The starting design is an antibody Fv set against a small CPxCG-related zinc finger protein, with its heavy and light loops spread over a helix, the strands that follow it and a nearby loop. The effects described here are judged at the interface of computationally predicted structures, and neither structures nor outcomes are measured.

Target: MDESEYEHLTTSLTPHESTGGVTTYRNTVSISCPACGDPFDDLVICEDDYNSLELTMLLDLCITTHDDEVLLFTHKH

Starting design: VH: EVQLVESGGGVVQPGRSLRLSCAASGFTIGDADMHWVRQAPGKGPEWVAVIYSDDDIIHSADSVKGRFTISRDNSFNTLYLQMNSLGPEDTAVYYCAREILDEVGGRYYRLLLFWGQGTLVTVSS VL: QSVLTQPPSVSGAPGQRVTISCTGSSSNKVGRHPIHWYQQLPGRAPKLLIFDKNYRLSGVPDRFSGSKSGTSASLAITGLQTEDEAYYYCQSFDQSKLSNVFGGGTKVTVL

Predicted complex (target, then binder):
């Protein structure tokens, strides 16, 4: 993901949670997922070499990277 | 016309509590992302807290976390800041501010565009 | 301590150009988000002037301009006028804390 796309996402989406090197933004503006084209629910940014996510529901994930960060786009069933 | 009017400031002793109000007009406060920002005498602004319209998501600065609570009452179109365990470091002018989401060139920006006049809180023995 | 660094003051004579720098830390990712500029007149709330690189708000004179490179930004005032004497703040977003952050401010003095 290039810098322009990253800035677009992180300035457009609603900040939700940041803990343990994992930051979550909520898609309150109905941006389409850059990977699959479907609307996504949350953007999850993982900044560490190793990241641990606890999922409380079943999600489909689209994945990309930017500047050594892993970016997840979540899709609720 | 968007207007924000803060009230409830005053002189309080250390350890006491105070609640600030921000009366909004010209928009529905429940549909807005609202912030508190404070400014100590002779210093730059310090962001305090936000309440987002989506699911009432709340964030606050580390300096006030656990002591200050942002909230709103949509029936009175009013934003609140409950301040507990006040200390001298909390002495400041407190502003409420409305964030807008502005679209320019296919990109969105979150801007603190509308500010109230501020209310002074002095914590002194 | 502020994570956005500004010089404490700058000065210029009427008609001159002054610039104000604002530098974030790349290690904390502060300033990777857009940097915005505010003017604060004495006894008043901060007023947004310019957002991101150089988007001026309605009513802001074009002698105010901004630029950004990486985690650093600059506000320039050309044709300096006495009414420009004020405090100027940069502001960005700290993603690690989901917090807005302001610079410590720069006083512009018109000589």
């Amino acid at each position: 993901m290039d810098e322009s796309e990253y800035e677009h996402l992180t300035t457009s989406l609603t900040p939700h949670e940041s803990t343990g090197g994992v930051t979550t933004y909520r898609n309150t503006v109905s941006i389409s997922c850059p990977a699959c084209g479907d609307p996504f629910d949350d953007l999850v940014i993982c900044e560490d070499d190793y990241n641990s996510l606890e999922l409380t529901m079943l999600l489909d994930l689209c994945i990309t990277t930017h500047d050594d960060e892993v970016l997840l786009f979540t899709h609720k069933h | 016309e968007v207007q924000l009017v803060e009230s409830g400031g005053g002189v309080v002793q250390p350890g006491r509590s105070l609640r600030l109000s921000c009366a909004a007009s010209g928009f529905t406060i429940g549909d807005a992302d609202m912030h508190w920002v404070r400014q100590a005498p002779g210093k730059g602004p310090e962001w305090v807290a936000v309440i987002y319209s989506d699911d009432d998501i709340i964030h606050s600065a580390d300096s006030v976390k656990g002591r200050f609570t942002i909230s709103r009452d949509n029936s009175f179109n009013t934003l609140y800041l409950q301040m507990n365990s006040l200390g001298p470091e909390d002495t400041a002018v407190y502003y409420c501010a409305r964030e807008i989401l502005d679209e320019v060139g296919g990109r969105y920006y979150r801007l603190l565009l509308f500010w109230g006049q501020g209310t002074l809180v002095t914590v002194s023995s | 301590q502020s994570v956005l660094t500004q010089p404490p003051s700058v000065s210029g004579a009427p008609g001159q150009r002054v610039t104000i720098s604002c530098t974030g830390s790349s290690s904390n990712k502060v300033g990777r988000h857009p940097i915005h500029w505010y003017q604060q007149l004495p006894g008043r709330a901060p007023k947004l002037l310019i957002f991101d690189k150089n988007y001026r708000l309605s009513g802001v004179p074009d002698r105010f301009s901004g630029s950004k490179s990486g985690t650093s930004a600059s506000l320039a005032i050309t044709g300096l006028q006495t009414e420009d004497e004020a405090y100027y703040y940069c502001q960005s977003f700290d993603q690690s804390k989901l917090s807005n952050v302001f610079g410590g401010g720069t006083k512009v003095t018109v000589l």

Numbering is sequential along each chain, and binder residues are marked heavy or light. Heavy CDR-H2 meets target T14, P15, H16, R26 and T28, while CDR-H3 runs along target E7 and T11 to T14. Light CDR-L1 touches the helix and pairs its basic side chains with target E3, E47, D67 and E69. Light CDR-L3 covers target Y6, P15, E17, S18, T23 and Y25. Each round alters the parent sequence, meaning the best design so far, and is compared with it.

The first round builds light S96D from the starting design, and the variant is predicted to be neither a stronger nor a weaker binder. Serine hydrogen-bonds to target S18 through its own backbone, a bond that aspartate keeps. The new negative charge lies near target E47 without evident cost.

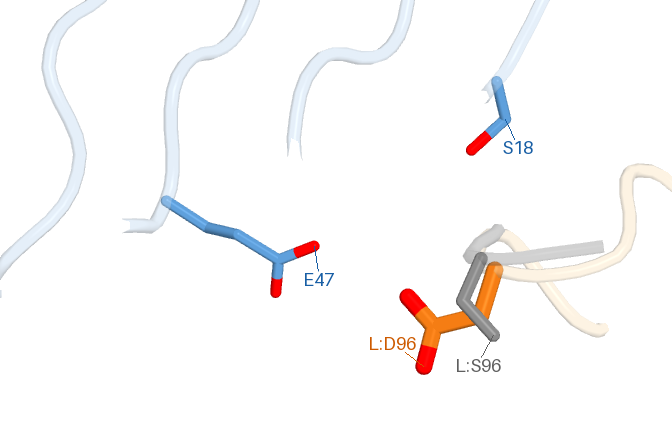
Light S96D near target S18 and E47, with the old side chain gray, the new one orange and target residues blue. In every panel, a dashed line is a polar contact in that particular model; a bond that most other predictions lack is treated as absent in the text.

Heavy Y108V and R110I, made together in CDR-H3, badly hurt predicted binding. In the parent sequence, the tyrosine rests on target S12 and makes a backbone hydrogen bond to T11, while the arginine bonds to T14 and the backbone of L13. Valine and isoleucine are shorter and lack polar side-chain groups, which may suit this polar stretch poorly. The variant cannot be placed reliably on the target, however, and neither substitution can be blamed alone.

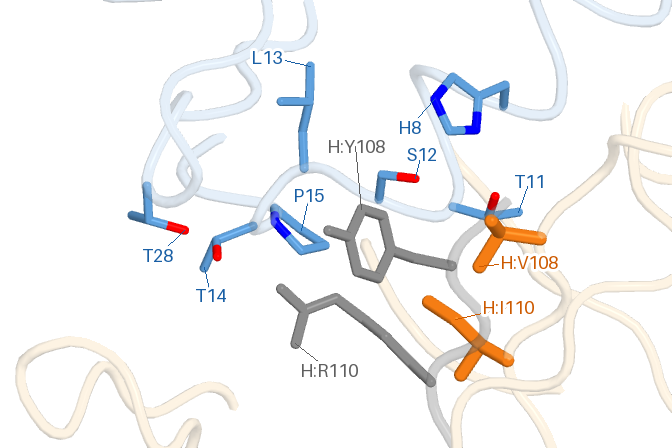
Heavy Y108V and R110I beside target T11, S12, L13 and T14.

With light S96N, computed binding stays level. Asparagine retains the backbone bond to target S18, as aspartate does, suggesting that the side chain matters little here. Elsewhere, light K29 loses its salt bridge to target E47 with no apparent penalty.

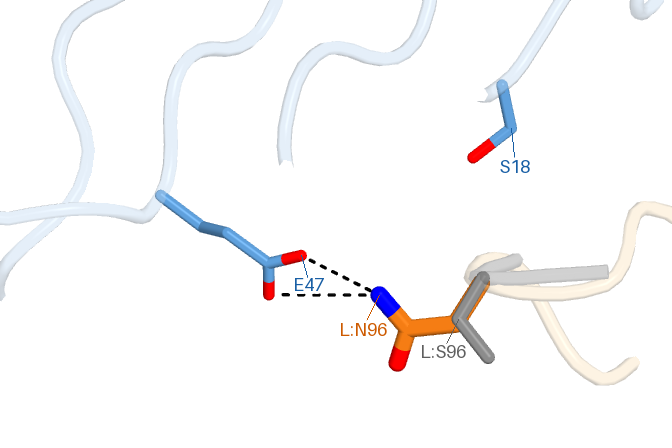
Light S96N with target S18 and E47.

Bearing light R32G, the binder is expected to hold the target with much the same strength. Arginine forms salt bridges with target E3 and D67, whereas glycine only grazes E3 and E7. Such charge pairs may be worth little when water competes for both partners.

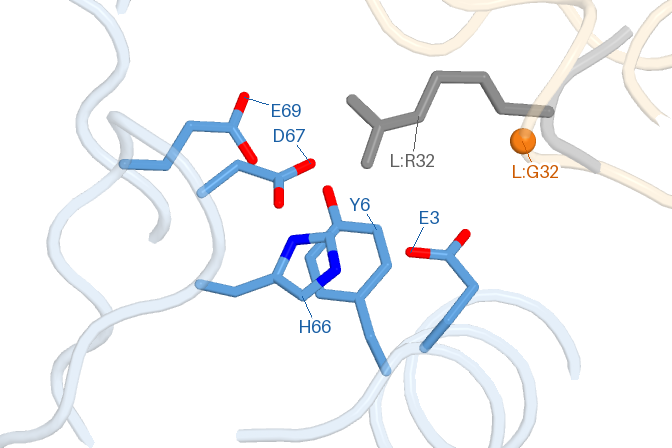
Light R32G facing target E3, Y6 and D67.

Once light K29R is made, the modelled interaction is preserved. Lysine bridges target E47 and E69, while arginine lies against E69 and pairs with it alone. The two arrangements of positive charge appear interchangeable.

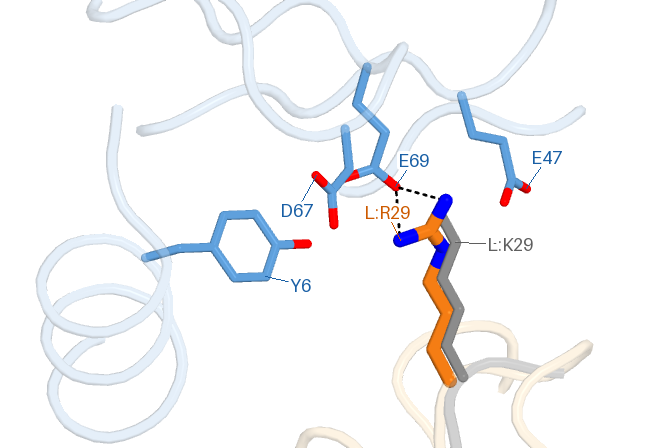
Light K29R near target E47 and E69.

The next round combines light F93Y and Q95L in CDR-L3, and the pair greatly weakens the predicted interaction. The parent phenylalanine sits on target P15, and the glutamine hydrogen-bonds to Y6 and Y25 while touching T23 and Y25. Leucine cannot make those side-chain bonds, and tyrosine adds a hydroxyl that needs room and a partner. Either could be responsible, and no dependable bound structure emerges to separate them.

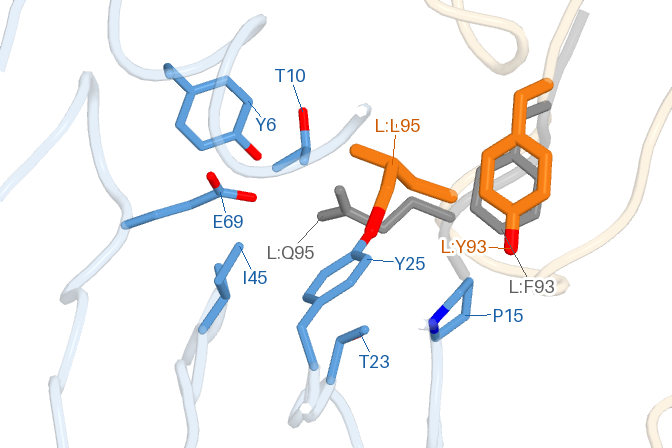
Light F93Y and Q95L among target Y6, P15, T23 and Y25.

The light F93H variant is computed to bind about as well as the parent sequence. Histidine exchanges the contact with target P15 for a hydrogen bond to Y25, which light Q95 gives up. Light L98 also settles against target T23 and Y25, so the gains and losses plausibly cancel.

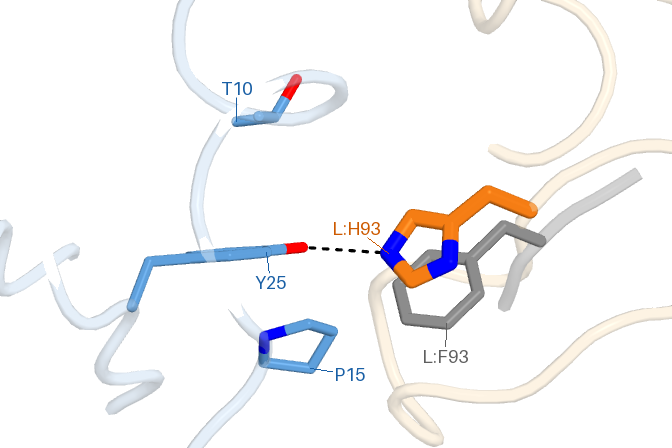
Light F93H with target T10, P15 and Y25.

Heavy I57T together with heavy Y108M helps predicted binding. Threonine stays against target H16, as isoleucine does, and its hydroxyl adds a hydrogen bond to that residue. Methionine keeps the backbone bond to target T11 and the contact with S12, and also reaches V29. Tyrosine reaches V29 too in some of the neutral variants, so that contact alone is an unconvincing explanation. The round does not divide the credit, and both substitutions enter the parent sequence.

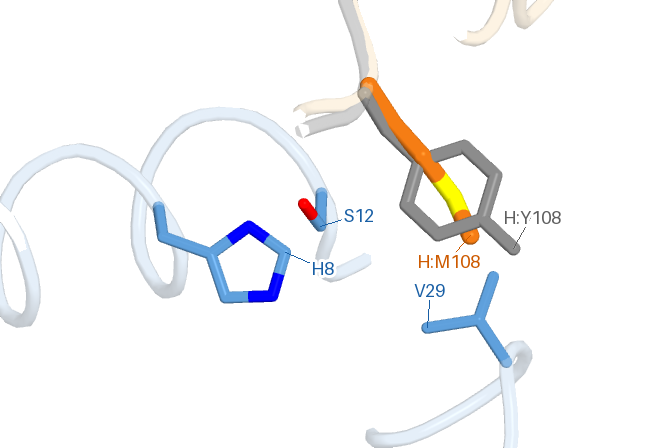
Heavy Y108M beside target H8, S12 and V29.

Heavy R107V raises predicted binding over this new parent. Arginine lies against target E7 and forms a salt bridge with it, whereas valine nestles against H8 and T11 on the helix. Its neighbors adjust: heavy M108 shifts its backbone bond from target T11 to S12, and heavy Y109 comes to rest on T11. A compact branched side chain seems to seat the loop better than a long charged one, and the valine is carried forward.

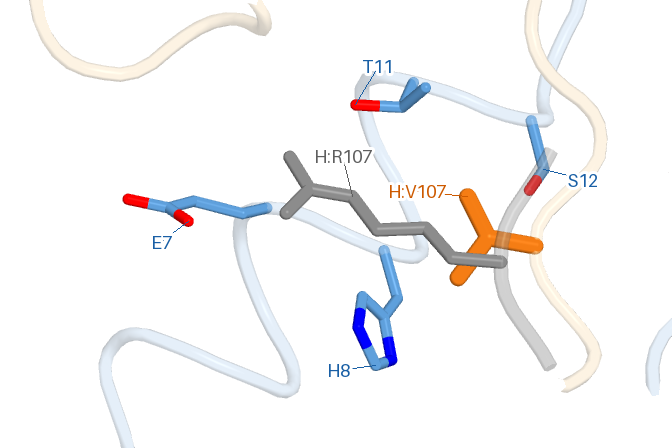
Heavy R107V along target E7, H8, T11 and S12.

Carrying heavy R110K, the binder engages the target with essentially unchanged computed strength. Lysine loses arginine's contacts with target T14 but keeps the bond to the L13 backbone and adds one to the T11 backbone. Both side chains can donate hydrogen bonds to carbonyls at the end of a helix, which may be what this site chiefly requires.

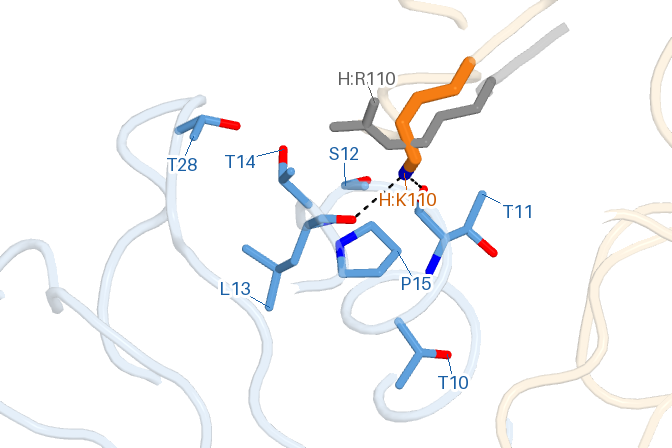
Heavy R110K beside target T11, L13 and T14.

After light K29Q and P34M, the predicted interaction remains like that of the parent sequence. Glutamine gives up the salt bridge to target E69 and finds no lasting partner. Methionine keeps proline's contact with target T11 and extends to E7, while heavy Y109 loses its contact with T11. The substitutions may offset each other, or each may matter little.

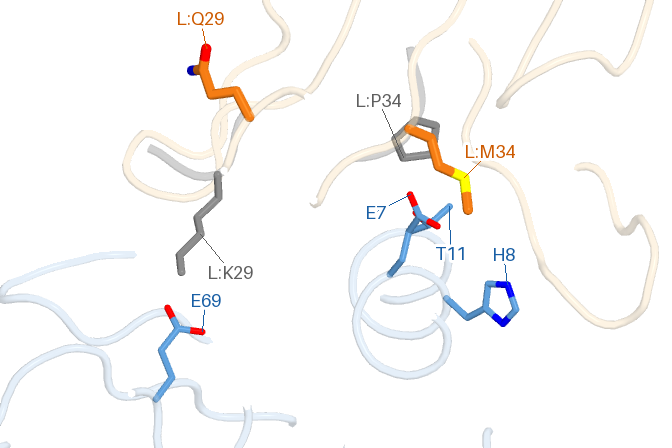
Light K29Q and P34M with target E7, T11 and E69.

Light R32N leaves the modelled interaction much as it is. The salt bridges to target E3 and D67 disappear, and asparagine only brushes E3 and E7. Together with the glycine result, this suggests that those charge pairs are dispensable.

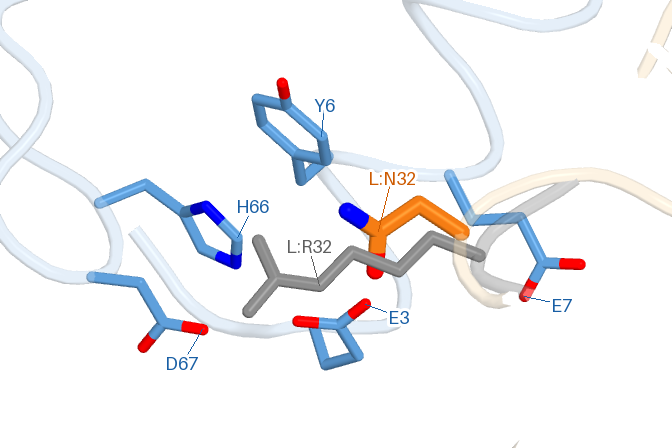
Light R32N near target E3, E7 and D67.

Built from the same parent, the light Q95K variant is predicted to be the weaker binder. Lysine still lies against target Y25 and gains a salt bridge to E69, but glutamine's hydrogen bonds to Y6 and Y25 are gone. An amide, able both to donate and to accept, apparently fits these two tyrosines better. The same loss could have contributed in the earlier pair containing Q95L.

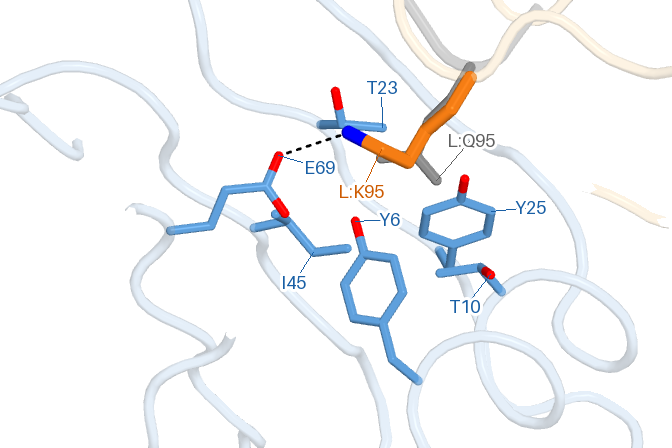
Light Q95K among target Y6, Y25 and E69.

The heavy M108Y change, which restores the starting residue, helps computed binding and joins the parent sequence. Tyrosine keeps methionine's backbone bond to target S12 and its contacts with S12 and V29, and extends to I31. The broad ring probably covers this nonpolar patch more fully. This hints that I57T drives the earlier paired gain, although the arrival of heavy V107 may have changed what position 108 prefers.

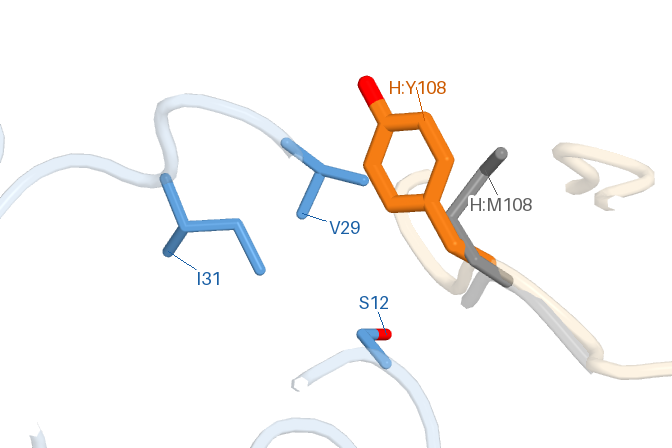
Heavy M108Y against target S12, V29 and I31.

With light H33R, predicted binding is flat. Histidine by now only skims target E7, T10, T11 and Y25. Arginine lies against T10 and hydrogen-bonds to its backbone and to Y25, yet these added contacts bring no clear gain, for reasons the contacts do not reveal.

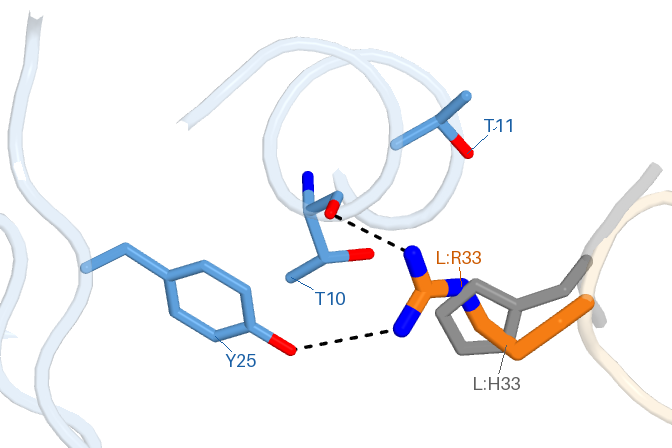
Light H33R with target T10, T11 and Y25.

Bearing both heavy R110K and light H33R, the binder is expected to bind about as strongly as its parent. Lysine trades arginine's bonds to target T14 and T28 for bonds to the T11 and S12 backbone, while keeping the one to L13. Light R33 again engages target T10, this time without bonding to Y25. Two substitutions that are neutral separately remain so together.

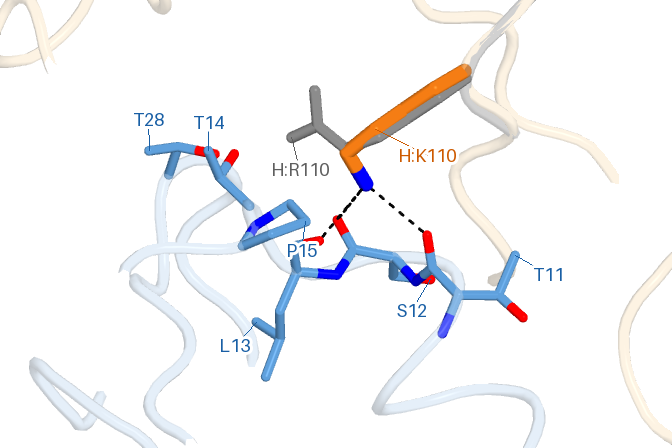
Heavy R110K beside target T11 to T14 and T28.

Once heavy Y108T and light L98S are made, the predicted interaction is undermined. Threonine retains the contacts with target S12 and V29 but falls short of I31. Serine touches only target E17, where leucine also covers P15 and S18. Heavy H59 loses its bond to the target H16 backbone, and new bonds from heavy Y52, G106 and R110 do not make up the difference. Reduced packing is a likely cause, though the share of each substitution is unknown.

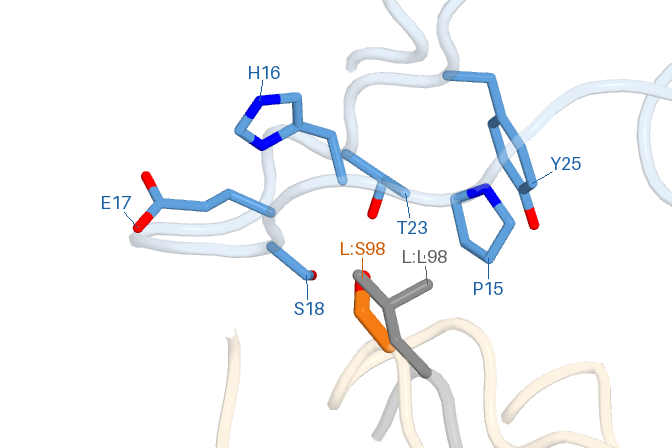
Light L98S near target P15, E17 and S18.

The best design overall is the one produced by heavy M108Y in round 14. It differs from the start only by heavy I57T and R107V, has a confidently modelled interface, and is predicted to bind far better.

Final design: VH: EVQLVESGGGVVQPGRSLRLSCAASGFTIGDADMHWVRQAPGKGPEWVAVIYSDDDTIHSADSVKGRFTISRDNSFNTLYLQMNSLGPEDTAVYYCAREILDEVGGVYYRLLLFWGQGTLVTVSS VL: QSVLTQPPSVSGAPGQRVTISCTGSSSNKVGRHPIHWYQQLPGRAPKLLIFDKNYRLSGVPDRFSGSKSGTSASLAITGLQTEDEAYYYCQSFDQSKLSNVFGGGTKVTVL

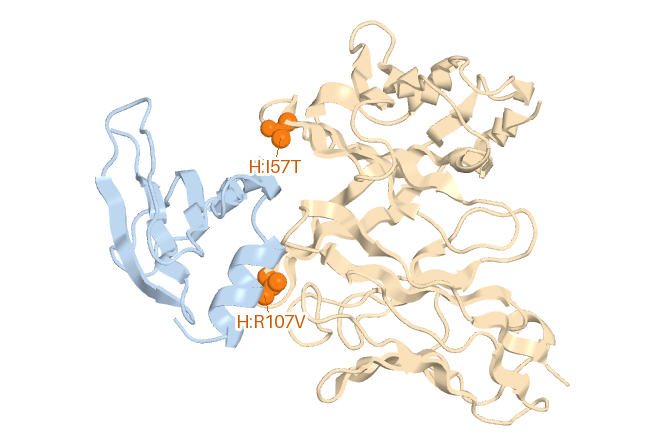
The whole final complex, with the target pale blue, the binder pale orange and side chains that differ from the start as orange spheres.

The predictions favor a binder that fits closely along the target from H8 to S18. Heavy 107 does best with a compact nonpolar side chain against target H8 and T11, and heavy 108 with an aromatic ring spanning S12, V29 and I31. Heavy 110 is served by arginine or lysine, either donating hydrogen bonds to the backbone around target L13. Threonine at heavy 57 offers target H16 both packing and a hydroxyl, though it is never tested alone. Light 95 favors glutamine between target Y6 and Y25, and leucine at light 98 is worth keeping over P15, E17 and S18. Heavy Y52, D54, D55 and H59 hold contacts with target T14 to H16, R26 and T28, but their preferences are untested.

The predictions give little reason to pursue salt bridges with the target's acidic residues, and light 29, 32, 33 and 96 tolerate the changes tried. They argue against lysine at light 95, against making light F93Y and Q95L together, against shrinking heavy 108 along with light 98, and against short aliphatic side chains at both heavy 108 and 110.